Client: The target is the 2'-5' RNA ligase from an unclassified Bosea, with this sequence: MNARLRASNRLRGPDKYHVTLRGIAVPDGSFGQSIAMARTVADAIRRTSFAVMFDQAASFGKPPKYAFSLTTRADLPAANSLSATLLDDLRHAGLKVDGSSFQPHVTLFYDRRRREPIDLPELRWQVRAFVLIESIDNRKYVILGSWPLG

The starting design is a 92-residue minibinder: PRFLFIYFPIPLLSEFSGDEDVDDSLQNILDIISEEDGDYSAEELEELEEEFEEEIEELRKNAKSEEEIREYFRLFDGGFDAEDFREPRRRR

The two are predicted to dock like this:
Amino acid sequence: MNARLRASNRLRGPDKYHVTLRGIAVPDGSFGQSIAMARTVADAIRRTSFAVMFDQAASFGKPPKYAFSLTTRADLPAANSLSATLLDDLRHAGLKVDGSSFQPHVTLFYDRRRREPIDLPELRWQVRAFVLIESIDNRKYVILGSWPLG
Amino acid sequence: PRFLFIYFPIPLLSEFSGDEDVDDSLQNILDIISEEDGDYSAEELEELEEEFEEEIEELRKNAKSEEEIREYFRLFDGGFDAEDFREPRRRR
Repeated sequence: MNARLRASNRLRGPDKYHVTLRGIAVPDGSFGQSIAMARTVADAIRRTSFAVMFDQAASFGKPPKYAFSLTTRADLPAANSLSATLLDDLRHAGLKVDGSSFQPHVTLFYDRRRREPIDLPELRWQVRAFVLIESIDNRKYVILGSWPLG
Repeated sequence: PRFLFIYFPIPLLSEFSGDEDVDDSLQNILDIISEEDGDYSAEELEELEEEFEEEIEELRKNAKSEEEIREYFRLFDGGFDAEDFREPRRRR
């Protein structure tokens, strides 16, 4: 880890950087079953690995709660397709899934004001897996499964 | 309720192989943020972050309505309409 990349109190720790594909709300009392259903859906996904590229940082959300995030102006059809498939398949399995529009992004920090977008050199990488986690609190995630992309 | 996420991680920024411009990109972001934050003290920034963390945790523990569940996802991930990324002045 480059210590300089963590110099500002504004940037969250790099261990929190991720792109969420879908969120699932689980009623109390059905947690184990819901995990099993999510794992079964994930086991059936057959997708090739794909490239992602981010080229800007921009504010997401509404006043007074913005998330300043890495994102892209480019179309990312493979990421969009995976998110849409997960939404459909998780819902068909009976899970309560957040259906918000998907725009790939990585939240860097939260702010009360909107900021002008910042153009960045292309940050490019290959996505080779997706992961199921439970959020235990704001600072900790428990990994429940990981699935390779082909 | 409890909350599950499916995501893909990004490599640690220092692990972008063969792209020495990553550190420059983060430094550009930090420089712009520092300039725009201007008069924020370190204490004020800490209080802001704590406020968001507390609100997210309250929703994680206690969200019941559809609106509260959506708000949790919005605050946790920045959940939002894809329209929020488009430049407003492009309408003709």

Consultant: Every structure and outcome we discuss comes from computation, and none from experiment.

Client: The first trial gives the binder glutamate in place of Ser25, in helix 1, and asparagine in place of Asp77, in helix 3. Is that predicted to strengthen or weaken binding?

Consultant: Neither; predicted binding stays about the same, so the starting design remains the incumbent, our best so far. Glu25 rests against the target's Pro121 and Leu123, which serine only grazes. Asn77 stays against target Thr20 but loses aspartate's hydrogen bonds to His18, Thr20 and Thr107. Gains and losses may cancel.

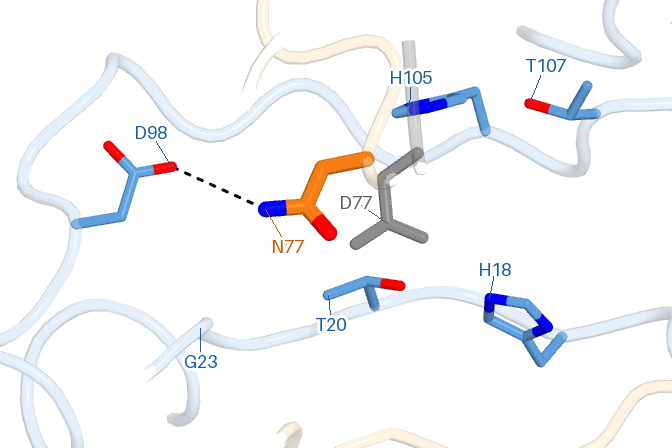
Asparagine (orange) in place of binder Asp77 (gray), with target residues including His18, Thr20 and His105 in blue. Throughout, dashed lines are the polar contacts of just the one model drawn; some don't hold up in repeat predictions, and the text doesn't count them.

Client: Does glutamine in place of Glu36, in helix 1, with asparagine in place of Glu71, in helix 3, weaken or strengthen the association?

Consultant: It does neither in the prediction, so the incumbent stays. Gln36 gives up a salt bridge with target Arg115 and a backbone hydrogen bond to Arg113, while binder position 71 has little contact to lose. That salt bridge seems dispensable.

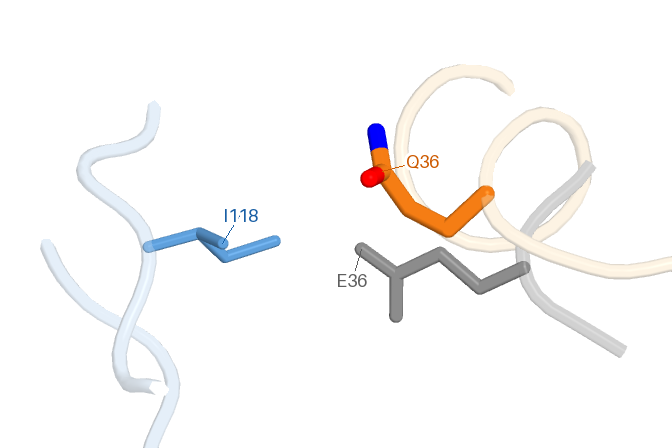
Glutamine in place of binder Glu36 near target Ile118, with the old binder overlaid on the new pose.

Client: Is asparagine in place of Asp77, now with tyrosine in place of loop residue Phe85, expected to enhance or reduce affinity?

Consultant: It is expected to reduce it, and both edits are dropped. Binder Phe85 lies against the target's Phe60, Thr71, Gln103 and His105, whereas tyrosine reaches only Ala58, and Asn77 keeps just glancing contacts. Since Asn77 is tolerated in the first trial, I suspect the tyrosine, whose hydroxyl may not fit there.

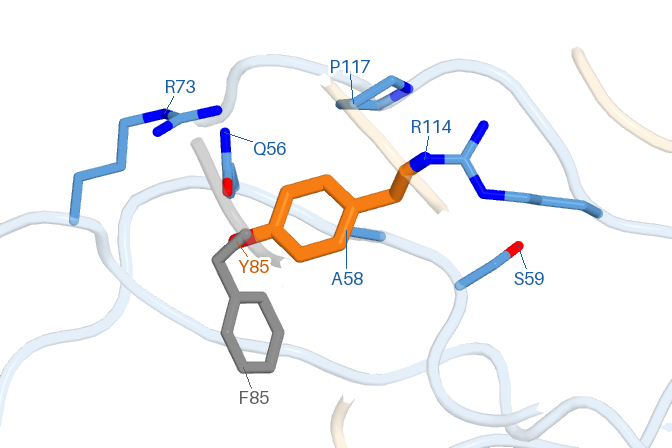
Tyrosine in place of binder Phe85 near target Gln56, Ala58 and Ser59, with the old binder overlaid on the new pose.

Client: Assess whether phenylalanine in place of Tyr7 and leucine in place of Phe8, both in the binder's strand, are likely to gain or lose affinity.

Consultant: They are likely to gain affinity, and this variant becomes the incumbent. Both positions keep their backbone hydrogen bonds, to target Val131 and Val19. Phe7 trades side-chain contact with target Val131 for Thr20, and Leu8 trades target Val52 for Phe130. Shedding a hydroxyl and some bulk may seat the strand better, though I cannot divide the credit.

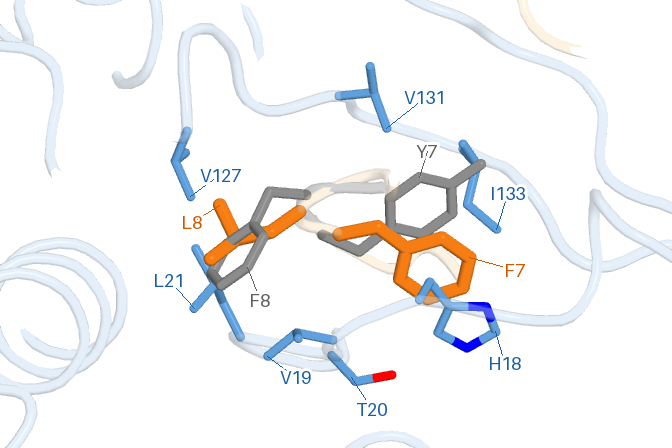
Phenylalanine and leucine in place of binder Tyr7 and Phe8, among target His18, Val19, Thr20 and Val131.

Client: Are leucine in place of the new Phe7 and isoleucine in place of Leu8 predicted to strengthen or weaken binding?

Consultant: Neither; predicted binding holds, as does the incumbent. The backbone pairing survives, Leu7 still meets the target's His18, Ile133 and Tyr141, and Ile8 its Leu21, Phe50 and Val127. These sites apparently accept several nonpolar shapes.

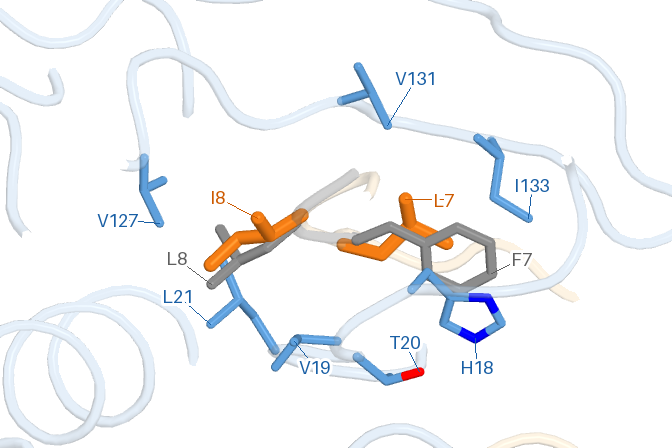
Leucine and isoleucine in place of binder Phe7 and Leu8, among target His18, Leu21, Val127 and Ile133.

Client: In the loop after the strand, do glutamine in place of Pro9 and arginine in place of Leu12 weaken or strengthen the association?

Consultant: They greatly weaken the modelled association and are discarded. Gln9 loses proline's backbone hydrogen bond to target Trp125, Arg12 loses leucine's contact with target Tyr17, and the binder shifts. Proline's rigid ring may shape this loop, but either edit could be responsible.

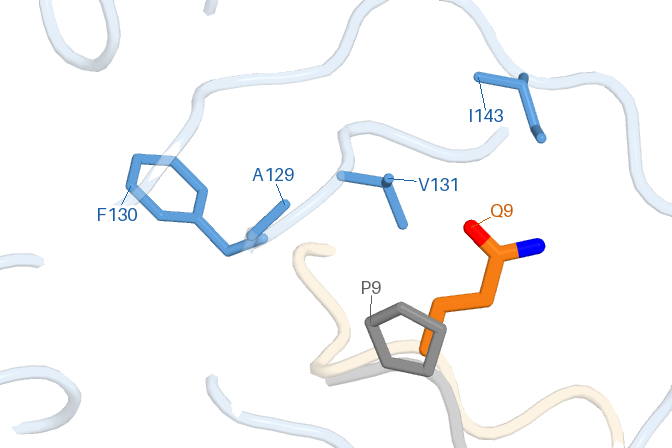
Glutamine in place of binder Pro9, near target Ala129, Phe130 and Val131.

Client: Are asparagine in place of Glu49, in helix 2, and valine in place of loop residue Phe80 expected to be affinity-enhancing or affinity-reducing?

Consultant: They are expected to be enhancing, and both join the incumbent. Asn49 gives up a salt bridge with target Arg12, keeps the hydrogen bond to the backbone of Tyr110, and settles against Phe109 and Tyr110. Val80 touches target Ser100 instead of Phe60. A short neutral amide may suit the aromatic patch, although the valine could matter as much.

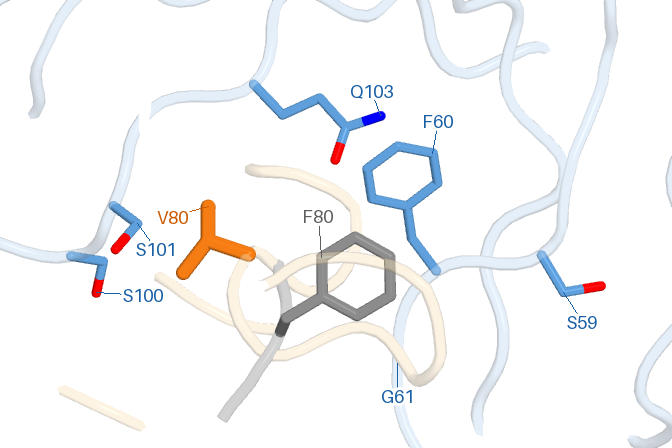
Valine in place of binder Phe80, near target Phe60, Ser100 and Gln103.

Client: Is isoleucine in place of Pro9, with glutamine in place of Asp24 in helix 1, predicted to strengthen or weaken binding?

Consultant: It is predicted to weaken it, so neither is kept. Ile9 still touches target Val131 but lacks the bond to Trp125, and neutral Gln24 loses the salt bridge with target Arg4. Both losses plausibly contribute.

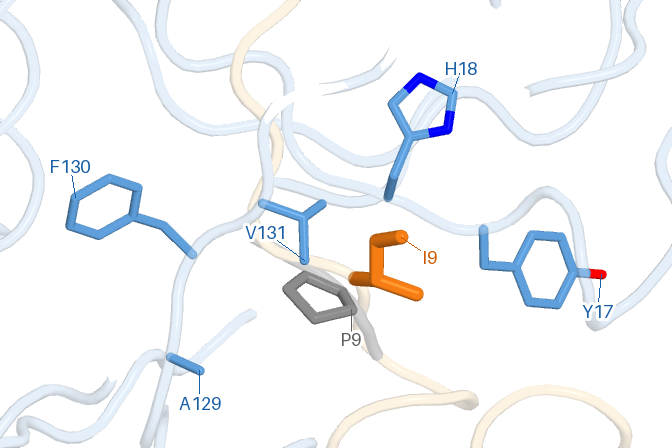
Isoleucine in place of binder Pro9, near target Tyr17, His18 and Val131.

Client: In helix 1, do glutamine in place of Ser25 and methionine in place of Leu30 weaken or strengthen the association?

Consultant: They do neither, as computed, and the incumbent stands. Gln25 reaches target Leu123 and hydrogen-bonds to the backbone of Arg124, while Met30 adds target Phe109. The contacts do not explain why this brings no benefit.

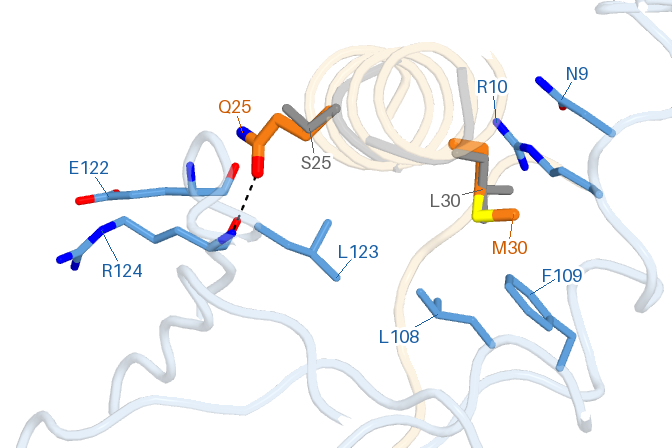
Glutamine and methionine in place of binder Ser25 and Leu30, with target Arg10, Phe109, Leu123 and Arg124.

Client: Are glutamate in place of strand residue Leu4 and phenylalanine in place of loop residue Asp37 expected to enhance or reduce affinity?

Consultant: They are expected to reduce it sharply and are dropped. Binder Leu4 nestles among the target's Ile24, Val26, Phe31 and Leu132. In a shifted pose, glutamate instead hydrogen-bonds to target His18 and Thr20, probably because burying a charge is costly. Phe37 also trades a salt bridge with target Arg115 for packing that includes Phe68 and Phe109.

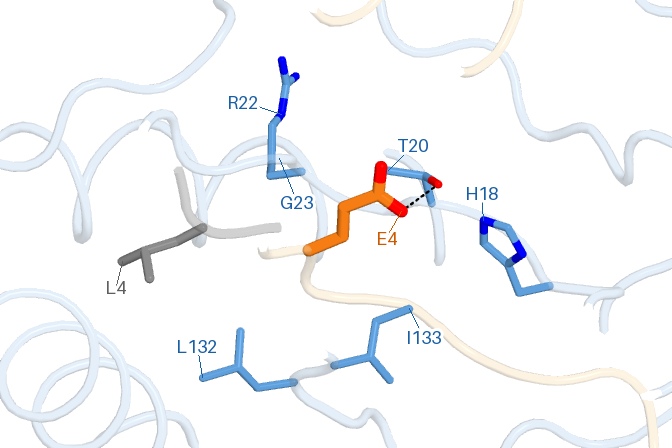
Glutamate in place of binder Leu4 near target His18, Thr20 and Ile133, with the old binder overlaid on the new pose.

Client: Assess whether tyrosines in place of Asp23, in helix 1, and Asp77 are likely to gain or lose affinity.

Consultant: They are likely to lose a great deal, so the incumbent stays. Binder Asp23 forms salt bridges with target Arg4 and Arg10, while tyrosine finds no lasting partner. Tyr77 loses the hydrogen bonds to target Thr20 and His105 and merely brushes the surface. Bulky rings seem poor substitutes for these compact polar groups.

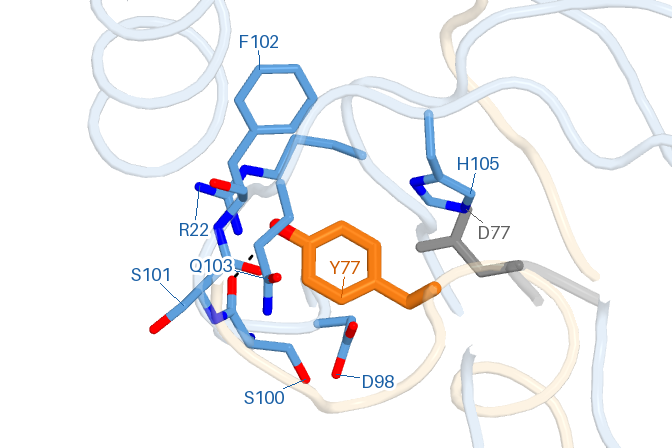
Tyrosine in place of binder Asp77, near target Arg22, Asp98 and His105.

Client: Are phenylalanine in place of Glu55, in helix 2, and histidine in place of Arg89, in the tail, predicted to strengthen or weaken binding?

Consultant: They are predicted to weaken it greatly and are set aside. Binder Glu55 pairs with target Lys65, whereas Phe55 meets target Tyr17 and Leu70 in a different pose altogether. Binder position 89 has no stable contact either way, so the lost salt bridge is the likelier cause.

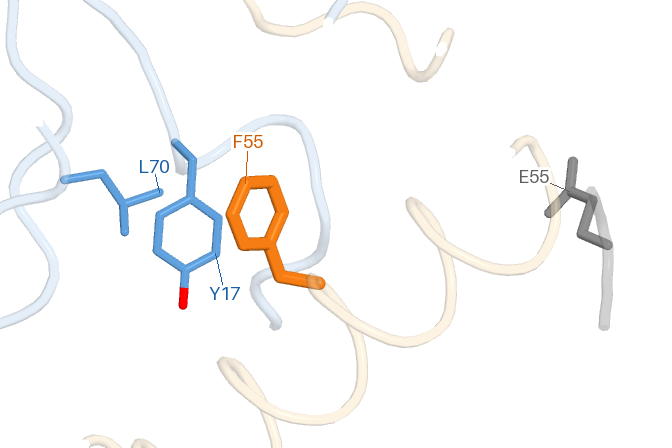
Phenylalanine in place of binder Glu55 near target Tyr17 and Leu70, with the old binder overlaid on the new pose.

Client: Do phenylalanines in place of Pro9 and of Glu66, in helix 3, weaken or strengthen the association?

Consultant: They weaken the predicted association, and neither is kept. Phe9 spreads over the target's His18, Val131, Ile133 and Tyr141, but the bond to Trp125 goes and the binder moves. Phe66 forfeits a salt bridge with target Lys96. The extra packing apparently cannot compensate.

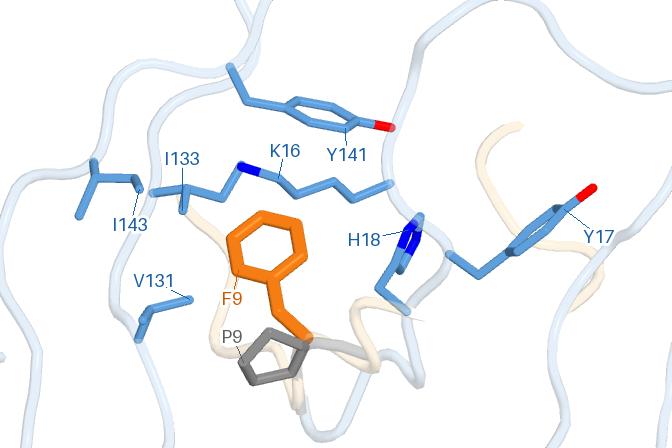
Phenylalanine in place of binder Pro9, near target His18, Val131, Ile133 and Tyr141.

Client: Are tryptophans in place of Pro9 and Arg89 expected to be affinity-enhancing or affinity-reducing?

Consultant: They are expected to be strongly reducing, leaving the incumbent unchanged. Trp9 covers the target's His18, Val131 and Tyr141, again with a shifted pose and no bond to Trp125. Trp89 only skims target Arg114 and Pro117. I infer that loop geometry matters more than side-chain area here.

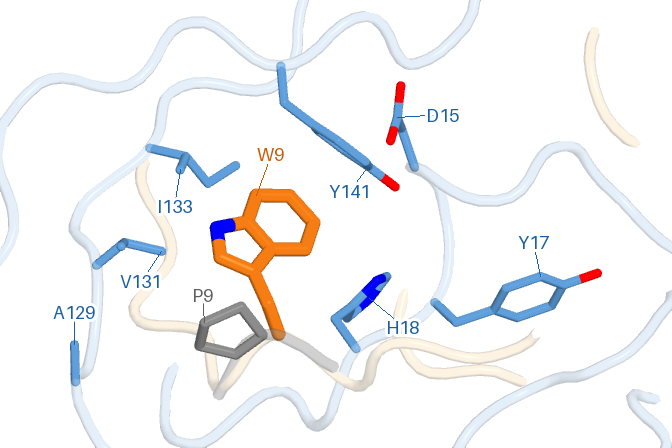
Tryptophan in place of binder Pro9, near target His18, Val131 and Tyr141.

Client: Assess whether tyrosine in place of strand residue Ile6 and glutamate in place of Leu26, in helix 1, are likely to gain or lose affinity.

Consultant: They are likely to lose heavily and are discarded. Binder Ile6 fits against the target's Leu21, Leu86 and Phe130. Tyrosine reaches further, to Leu90 and the backbone of Ala38, but the pose shifts, perhaps from crowding. Glu26 also loses leucine's contact with target Tyr17, so the cause is uncertain.

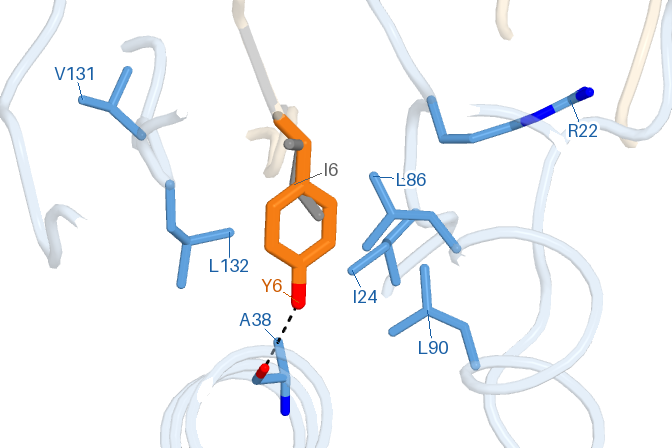
Tyrosine in place of binder Ile6, among target Ile24, Ala38, Leu86 and Leu90.

Client: Are phenylalanine in place of Leu4 and aspartate in place of Glu51, in helix 2, predicted to strengthen or weaken binding?

Consultant: They are predicted to weaken it severely, so the incumbent stands. Phe4 leaves leucine's pocket and pairs with target Ile133 instead of Ile24, suggesting that shape counts as well as hydrophobicity. Asp51 forms its salt bridge with target Arg12 instead of Arg112.

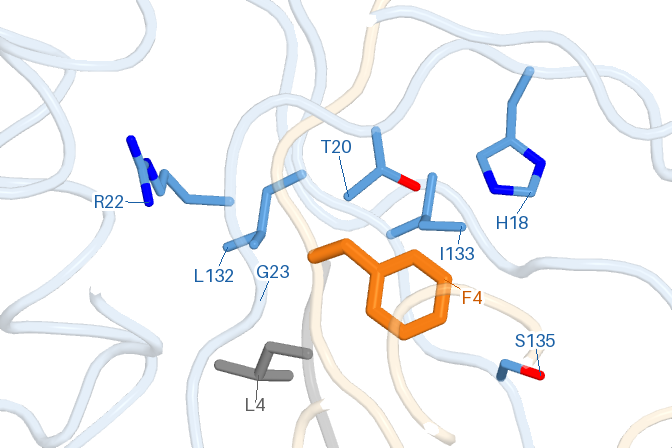
Phenylalanine in place of binder Leu4, near target Thr20, Gly23 and Ile133.

Client: Do arginine in place of Glu57, in helix 2, and glutamine in place of Leu75, in helix 3, weaken or strengthen the association?

Consultant: They do neither in the model and are not carried forward. Arg57 removes a like-charge pairing with target Asp137 but creates one with Arg139. Gln75 hydrogen-bonds to target Lys65, where leucine leans against it. Both look like even trades.

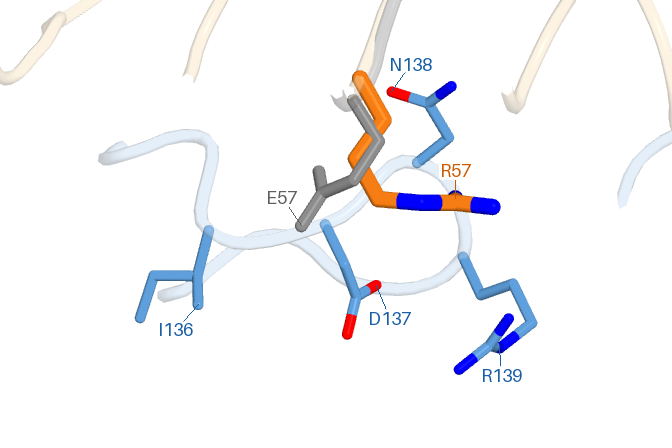
Arginine in place of binder Glu57, near target Asp137, Asn138 and Arg139.

Client: Is glutamate in place of Leu4, now with leucine in place of loop residue Ala82, expected to enhance or reduce affinity?

Consultant: It is expected to reduce it greatly, and both edits are dropped. Glu4 keeps its backbone bond to target Ile24, but its side chain meets only Phe31 and Ile35, and the binder shifts. Binder position 82 hardly engages either way, which again points to a charge being ill suited to leucine's pocket.

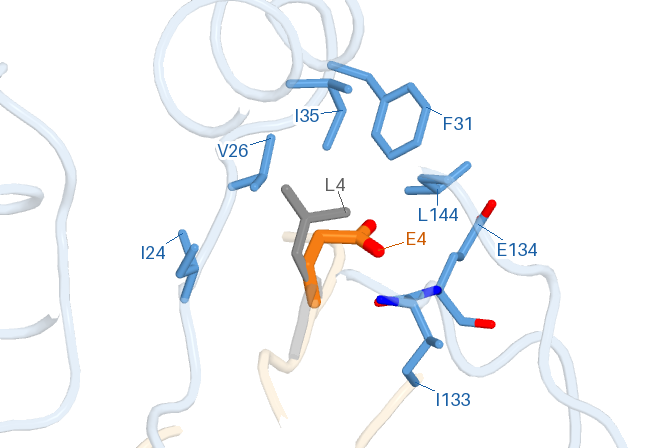
Glutamate in place of binder Leu4, near target Ile24, Val26, Phe31 and Ile35.

Client: Which design is best overall?

Consultant: The incumbent carrying Phe7, Leu8, Asn49 and Val80. It is predicted to bind far better than the start, with a confidently modelled interface: PRFLFIFLPIPLLSEFSGDEDVDDSLQNILDIISEEDGDYSAEELEELNEEFEEEIEELRKNAKSEEEIREYFRLFDGGVDAEDFREPRRRR

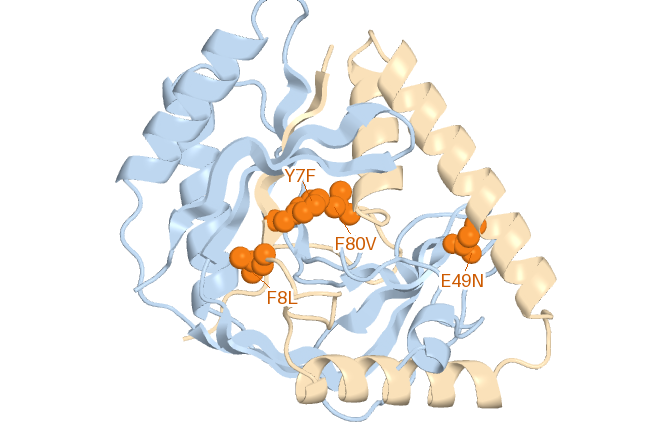
The final complex, with the target pale blue, the binder pale orange and side chains that differ from the start as orange spheres.

Client: What does this target want from a binder?

Consultant: The predictions favor a binder strand, residues 2 to 8, that hydrogen-bonds between the target's strands at Val19 to Val26 and Val131 to Ser135. On the binder, they favor leucine at 4, isoleucine at 6, nonpolar side chains such as phenylalanine at 7 and leucine at 8, and then proline at 9. Along its helices, they favor keeping acids at 23, 24, 55 and 66, facing the target's Arg4, Arg10, Lys65 and Lys96. They also favor a small polar residue at binder position 77, phenylalanine at 85, and Asn49 together with Val80.

They disfavor charge or an aromatic ring at binder position 4, replacing Pro9, and swapping those acids for aromatics. Because the edits come in pairs, each single-position preference is an inference, and added contacts alone do not reliably improve predicted binding.